Engineer: How does this nanobody start out on its target, a helix-turn-helix protein from Listeria?

The target sequence is: MAQRQGFTIITNRVIDDEQLKGADKLVFMAICRYAHNKTRKCHPSRETLMKKAGVSKKPFQTSLTTLEARGYICIERRTSNGLKLSNEYTVMG

The starting nanobody is: QVQLQESGGGLVQAGGSLRLSCAASGSSISDGPAGWYRQAPGKQREFVAISNSGLASYAGSVKGRFTISRDNAKNTVYLQMNSLEPEDTAVYYCNVYLDYQEYWGQGTQVTVSA

Co-folded model of the target and the binder:
């Protein structure tokens, strides 16, 4: 299994958005950490993202809502036969 | 390098429609995020719409009135703006993200009169 490179690239847009709270930027970074380089998609569990971002459940959910509303991510809820799967996240920009 | 050219702006009365175009050259934009942002005088640039991987997302203030689309043959992204309001008056910017680089157009003015 190939080792992952030791960096993640974040566009200046999220950094420069002064209307985002610190937790929002941390959650975005966590999603980008897992996003495929070309498709910009990933499906880490909520628990994985919360741990990576260093945020608890309530701020995490608030941040997802804010990031989606401001166009930074797109969230696709996934289910299979009534069972909830991890969300798919797309880094939109 | 990718270059973006916006067009389609202008003066329109409230309730009217405009279609903005963003033509890209230098590389295909079909594989990456492409979107529209706007900036009114004295305000911060704000998100309007973005398209990536067959998905689209919109700011709440434009949802249901604006539609983002792409034409791969023309390497162009569009913003169809319907039911325009004076509050939509701004310079509209095209933005794409390719290969870890962000590109912006120079903007096109949209002015909506009462």

Analyst: All structures and binding effects here are computed, not measured. Numbering runs sequentially along each chain, without an antibody scheme.

The binder's Pro33 in CDR1 and Ile50 and Asn52 in CDR2 gather around target Met92, while its Leu55 lies against target Cys74. In CDR3, Tyr97 and Tyr100 cover target Thr11 and Ile9, and Asn95 and Glu102 engage target Arg13. From the framework, Tyr37 and Trp104 also meet Arg13, Gln44 hydrogen-bonds to target Gln19, and Phe47 rests on target Arg70 and Gly71.

Engineer: What does Ile50Gly/Ser53Gly/Tyr97Trp/Tyr100Trp do to the binder?

Analyst: It is predicted to weaken binding, so the start remains the incumbent, our best design so far. No reliable pose emerges. The glycines remove side chains that met target Met92 and the Thr39 backbone, while the tryptophans add bulk where tyrosines covered Thr11 and Ile9. Either change could be responsible.

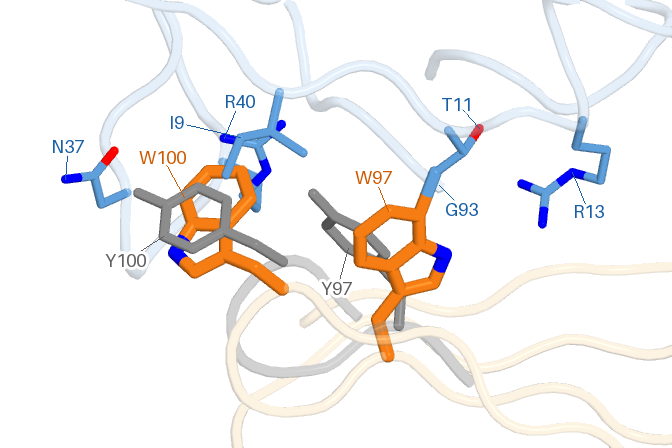
Tyr97Trp and Tyr100Trp near target Ile9, Thr11 and Arg13, with old side chains gray, new ones orange and target residues blue. In every panel, a dashed line is a polar contact in that particular model; the text counts only contacts that most of the models share.

Engineer: And Asn95Asp/Tyr97Gln/Glu102Asp, all in CDR3?

Analyst: This step is predicted to strengthen binding and becomes the incumbent. Binder Gln97 keeps the contact with target Thr11 and adds Gly93. Asp95 only grazes target Arg13, where asparagine made a hydrogen bond, and Asp102 trades a salt bridge for a hydrogen bond to that arginine's backbone. Binder Ile50 also gains target Gly71, and Asn52 bonds to the Met92 backbone. A slimmer residue at 97 may let the surfaces settle together, but no mutation can be credited alone.

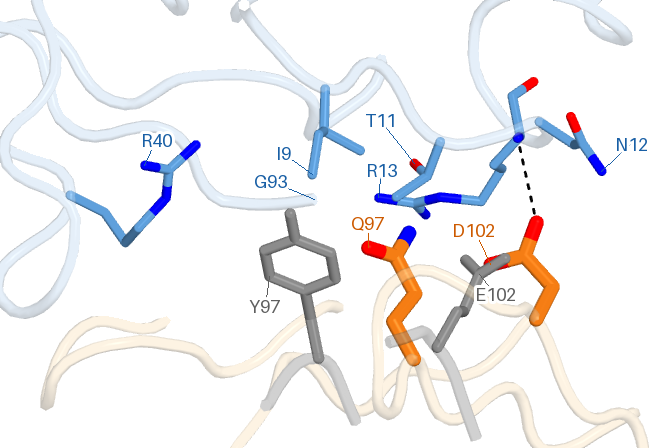
Tyr97Gln and Glu102Asp beside target Thr11, Arg13 and Gly93.

Engineer: How does Pro33Leu/Leu55Arg/Tyr100Trp compare with that?

Analyst: Binding is predicted to weaken, and the incumbent stays. Binder Arg55 forms salt bridges with target Glu76 and Glu88, but gives up leucine's packing on Cys74, Thr90 and Met92 and sits near the like-charged Lys41. Leu33 keeps target Met92 but loses Gly93, while Trp100 covers the same residues as tyrosine. The new contacts of binder Ile50 and Asn52 also go. The salt bridges may not repay the lost packing.

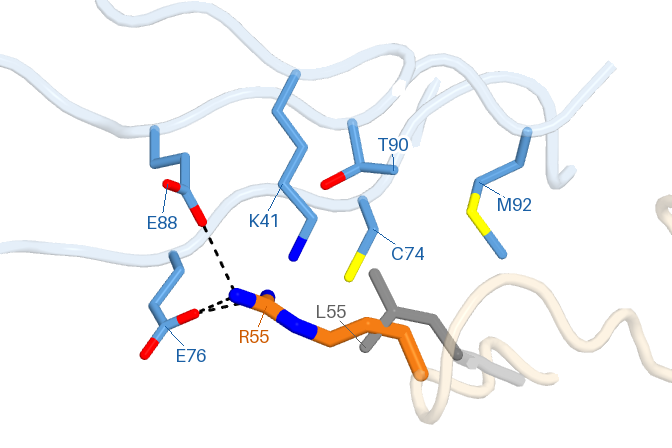
Leu55Arg among target Lys41, Cys74, Glu76, Glu88, Thr90 and Met92.

Engineer: What about Asp102Asn by itself?

Analyst: The mutation is predicted to strengthen binding and is carried forward. Aspartate bonded to the backbone of target Arg13, whereas asparagine only brushes Arg13 and Thr11. Binder Asn52 also loses its bond to the target's Met92 backbone, so the contacts don't explain the gain. Perhaps a neutral amide costs less to withdraw from water than a carboxylate.

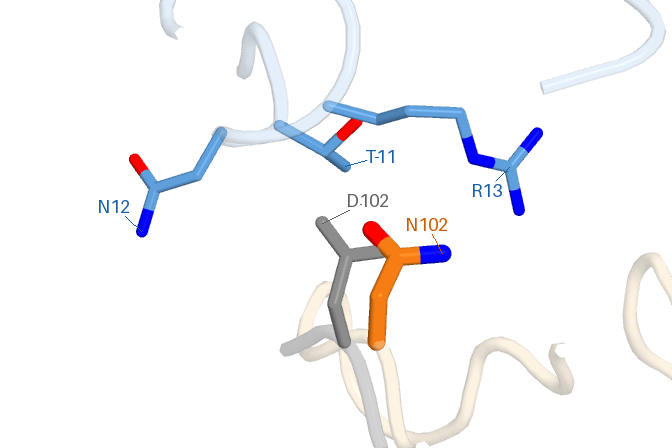
Asp102Asn next to target Thr11, Asn12 and Arg13.

Engineer: What comes of adding Pro33Phe/Ser51Arg/Gly54Asp/Asp99Asn?

Analyst: Together they are predicted to strengthen binding, giving a new incumbent. Binder Phe33 extends proline's coverage of target Met92 and Gly93 to Val91. Asp54 makes a salt bridge with target Lys41, where glycine had no steady partner. Arg51 hardly reaches the target, and Asn99 makes no lasting contact. Binder Asn52 and Ser53 lose their bonds to the target backbone, and Asn52 its packing on Met92. The ring and the charge pair plausibly outweigh those losses, though neither is isolated.

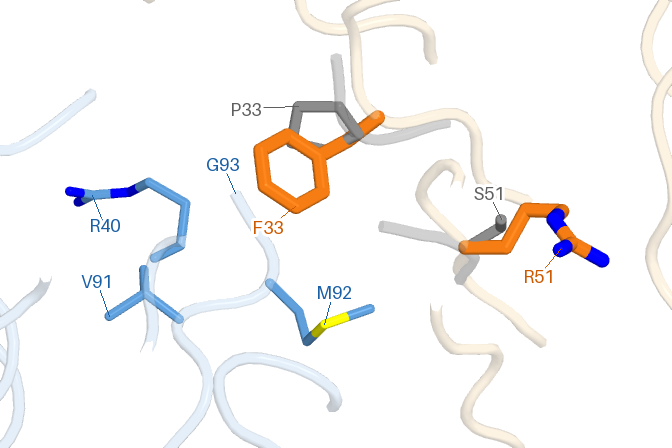
Pro33Phe and Ser51Arg with target Arg40, Val91, Met92 and Gly93.

Engineer: Where does Phe33Trp/Asn52Gly/Ser57Trp/Tyr100Leu lead?

Analyst: It is predicted to weaken binding sharply and is dropped. With no dependable pose, I can only infer that tryptophans crowd the area around target Met92 and Cys74, or that leucine covers Ile9 and Thr11 less well than tyrosine.

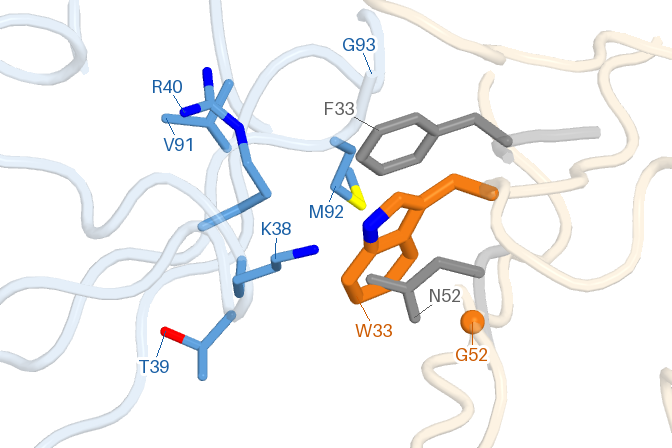
Phe33Trp and Asn52Gly near target Thr39, Arg40, Val91 and Met92.

Engineer: And Asn102Glu, restoring the original residue?

Analyst: That is predicted to weaken binding, so asparagine stays. The salt bridge with target Arg13 returns and binder Phe33 gains target Arg40, but binder Tyr100 loses Thr11. Asparagine is now favored over both acids in direct comparisons, suggesting that a negative charge here costs more than it earns.

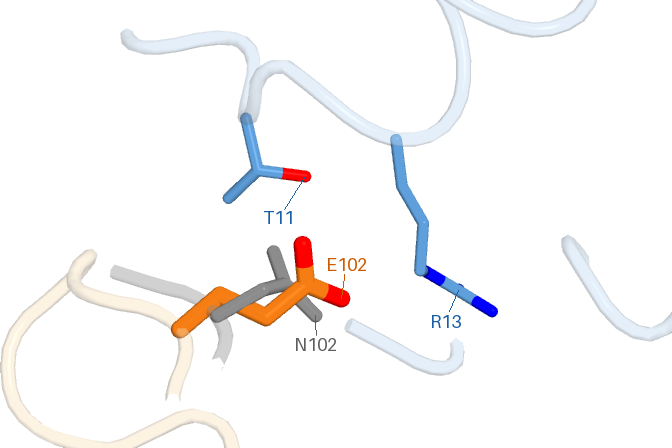
Asn102Glu beside target Thr11 and Arg13.

Engineer: How does Phe33Tyr/Arg51Ser/Asp54Tyr/Tyr100Gly fare?

Analyst: It is predicted to weaken binding greatly, and the incumbent holds. The placement is uncertain, but the binder loses both the acid that paired with target Lys41 and the ring over Ile9 and Thr11, and either might matter.

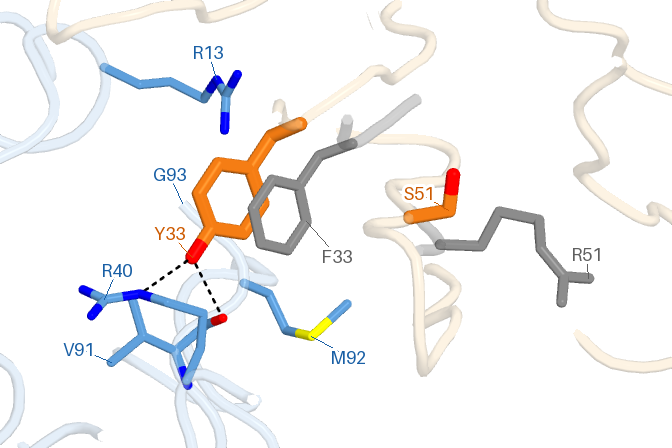
Phe33Tyr and Arg51Ser with target Arg40, Val91, Met92 and Gly93.

Engineer: What happens with Ile50Gln/Asn52Leu/Leu55Gly in CDR2?

Analyst: The set is predicted to weaken binding severely and is not kept. No convincing complex forms. Binder Ile50 and Leu55 gave target Met92 hydrophobic neighbors, which a polar amide and a glycine probably cannot replace.

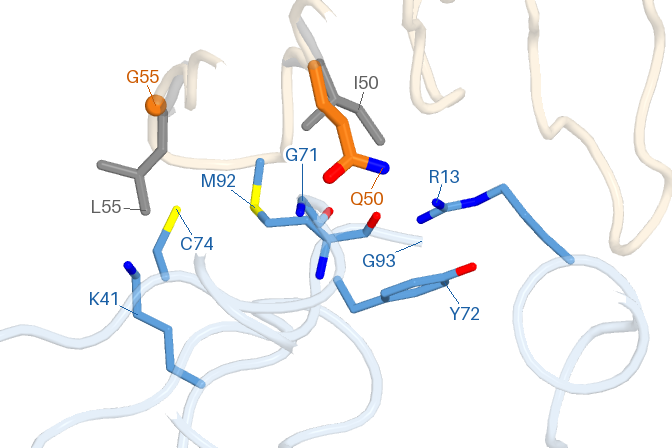
Ile50Gln and Leu55Gly near target Cys74 and Met92, with the variant laid onto the earlier design's pose.

Engineer: Then Ile50Phe/Arg51Gln/Ser57Val/Tyr100Lys?

Analyst: Again, binding is predicted to weaken greatly, so nothing carries over. The pose is unresolved. A rigid ring may not fit isoleucine's space against target Met92, and lysine replaces the flat face over target Ile9 with a flexible, charged chain.

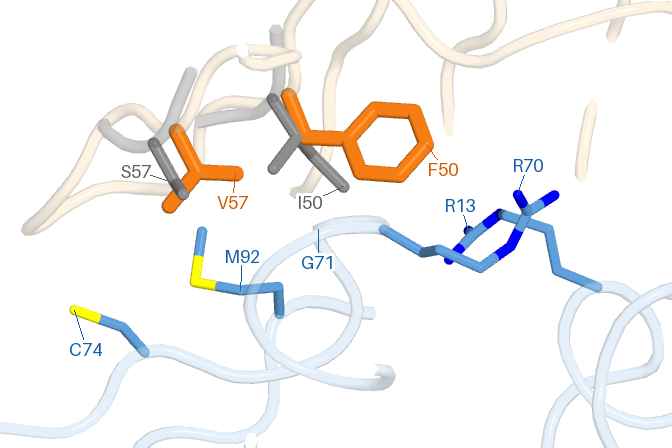
Ile50Phe and Ser57Val near target Gly71, Cys74 and Met92.

Engineer: What does Phe33Val/Ile50Phe/Gln97Tyr/Tyr100Arg give?

Analyst: This is predicted to weaken binding by a wide margin and is set aside. There is no trustworthy pose to inspect. All these positions touched the target, including binder Gln97, which in the incumbent hydrogen-bonds to target Thr11, so the blame can't be narrowed.

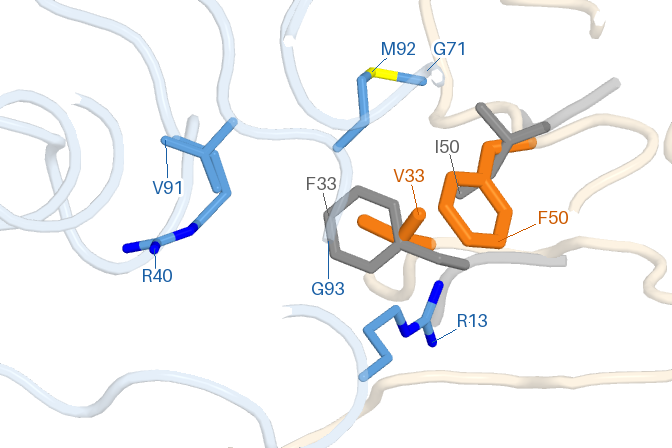
Phe33Val and Ile50Phe around target Val91, Met92 and Gly93.

Engineer: And Gln97Asn alone?

Analyst: It is predicted to weaken binding greatly, so glutamine stays. The binder's glutamine bonded to target Thr11 and lay against Gly93, but asparagine scarcely reaches either. New packing of binder Asn102 on target Arg13 doesn't compensate. The amide is the same and the chain one methylene shorter, which points to reach as the requirement.

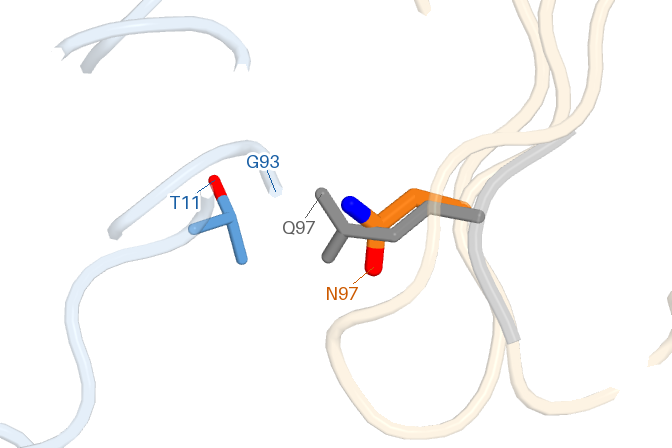
Gln97Asn with target Thr11 and Gly93.

Engineer: What is the effect of Phe33Ala/Asp54Tyr/Tyr100Phe?

Analyst: These are predicted to weaken binding heavily, leaving the incumbent in place. Binder Ala33 loses target Val91 and Gly93 and only skims Met92. Tyr54 leans on target Lys41 without a salt bridge, and Phe100 keeps Ile9 but exchanges Thr11 for Arg40. Binder Gln97 also lets go of Gly93. Added contacts from binder Asn52 and Leu55, to target Met92 and Glu76, seem too little to offset this.

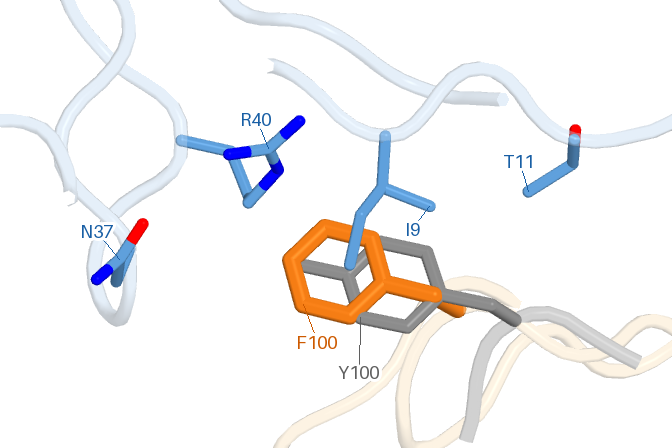
Tyr100Phe among target Ile9, Thr11, Asn37 and Arg40.

Engineer: How about Phe33Glu/Ile50His/Tyr100Val?

Analyst: The combination is predicted to weaken binding substantially and is discarded. It yields no settled pose. Charged and polar groups probably suit target Met92 poorly, and valine has less surface than tyrosine to offer Ile9 and Thr11.

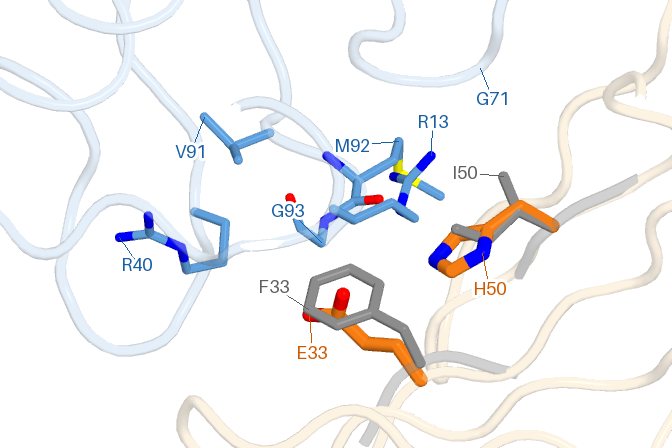
Phe33Glu and Ile50His near target Val91, Met92 and Gly93, with the variant laid onto the earlier design's pose.

Engineer: What follows from Phe33Tyr/Gln97Tyr/Asn99Asp/Asn102Glu?

Analyst: Binding is predicted to weaken steeply, and the incumbent stands. Without a reliable pose, the clues are indirect: glutamate at binder position 102 was unfavorable alone, and Tyr97 removes the amide that bonded to target Thr11.

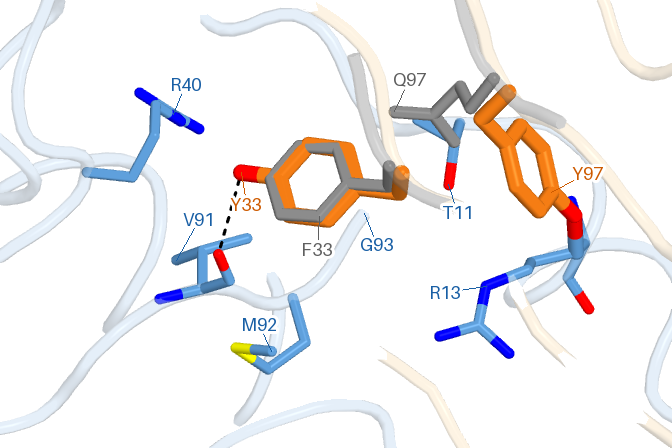
Phe33Tyr and Gln97Tyr near target Thr11, Met92 and Gly93.

Engineer: And Arg51Val/Asn52Lys/Ser57Gly?

Analyst: This step is predicted to weaken binding greatly and is not adopted. All three binder positions touch the target only lightly, before and after, but binder Asp54 loses its salt bridge with target Lys41. Lys52 now brushes target Lys38 and Arg40, so repulsion may be unsettling the loop.

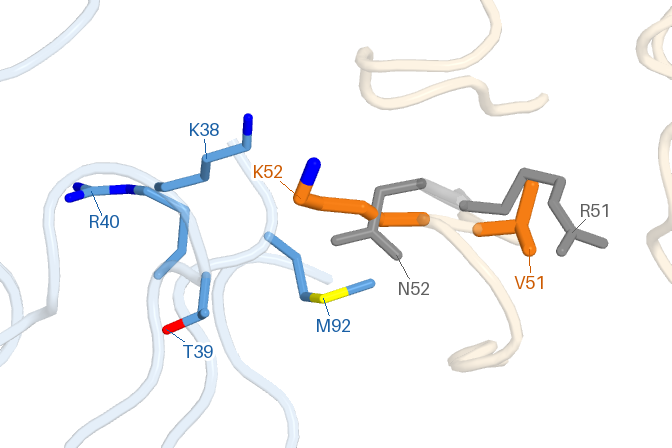
Arg51Val and Asn52Lys beside target Lys38, Thr39, Arg40 and Met92.

Engineer: How does the binder take Ile50Pro/Arg51Leu/Tyr100Ala?

Analyst: They are predicted to weaken binding drastically, so the incumbent continues. No clear placement emerges. Proline may distort the binder's backbone beside target Met92, while alanine removes the ring that covered Ile9 and Thr11.

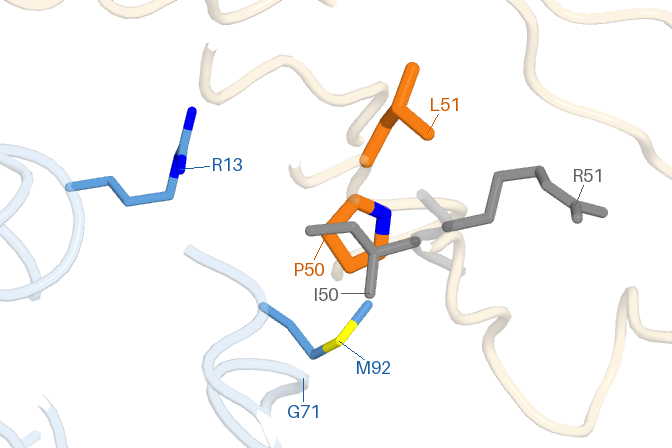
Ile50Pro and Arg51Leu near target Arg13, Gly71 and Met92.

Engineer: What does Tyr100Glu do on its own?

Analyst: It is predicted to weaken binding greatly, and tyrosine is retained. Glutamate still touches target Ile9 but loses Thr11. A carboxylate beside a hydrophobic side chain is presumably a poor substitute for a ring spanning both.

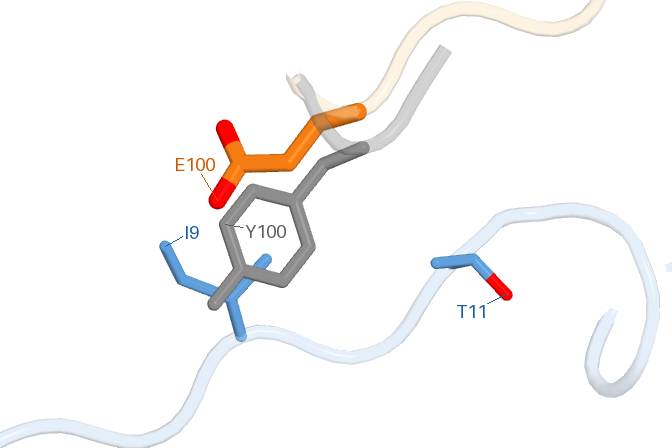
Tyr100Glu next to target Ile9 and Thr11.

Engineer: And Phe33Val/Ile50Phe/Asp54Ala/Leu55Tyr?

Analyst: These are predicted to weaken binding severely and are left out. The pose is again unreliable. They reshape the binder's packing around target Met92 and remove the partner for Lys41, and either could explain the result.

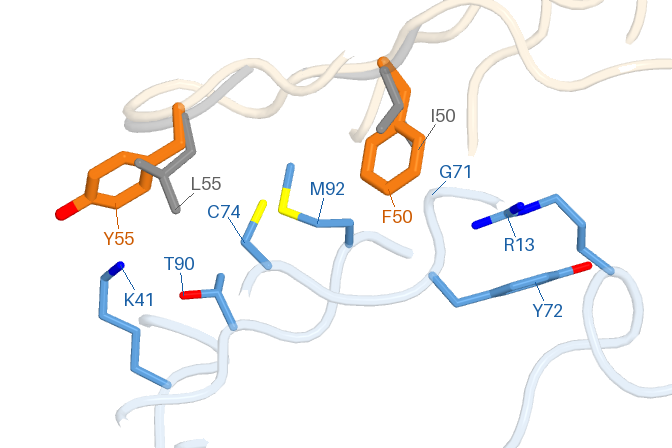
Ile50Phe and Leu55Tyr near target Cys74, Thr90 and Met92, with the variant laid onto the earlier design's pose.

Engineer: Which design comes out best overall?

Analyst: The one carrying Pro33Phe/Ser51Arg/Gly54Asp/Asn95Asp/Tyr97Gln/Asp99Asn/Glu102Asn. It is predicted to bind far better than the start, with moderate confidence in the modelled interface.

Its sequence is: QVQLQESGGGLVQAGGSLRLSCAASGSSISDGFAGWYRQAPGKQREFVAIRNSDLASYAGSVKGRFTISRDNAKNTVYLQMNSLEPEDTAVYYCDVQLNYQNYWGQGTQVTVSA

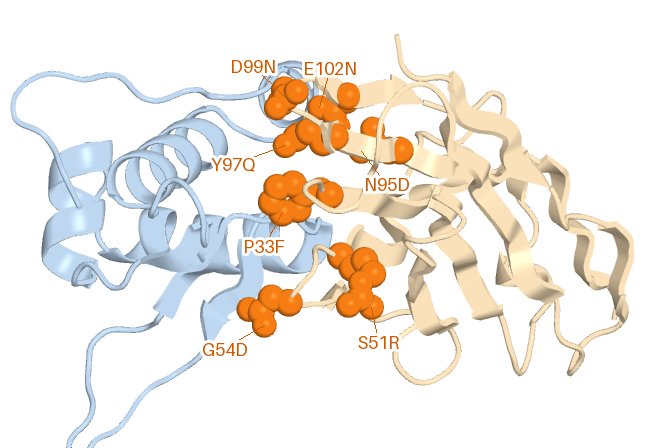
The whole final complex, with the target pale blue, the binder pale orange and side chains that differ from the start as orange spheres.

Engineer: So what does this target want from a binder?

Analyst: The predictions favor hydrophobic packing around target Met92, supplied by binder Phe33, Ile50 and Leu55, with an acid at 54 facing target Lys41. Those preferences come from grouped mutations, so they are less certain individually. The framework's Tyr37, Gln44 and Phe47 keep their contacts with target Arg13, Gln19 and Arg70, but were never varied.

The clearest evidence is in CDR3. There the predictions favor glutamine at 97, long enough to reach target Thr11 and Gly93, tyrosine at 100 across Ile9 and Thr11, and neutral asparagine at 102. They argue against shortening 97 or putting an acid at 100 or 102, even when it gains a salt bridge. More tentatively, they discourage lysine at 52 and small or polar replacements for the side chains that enclose target Met92.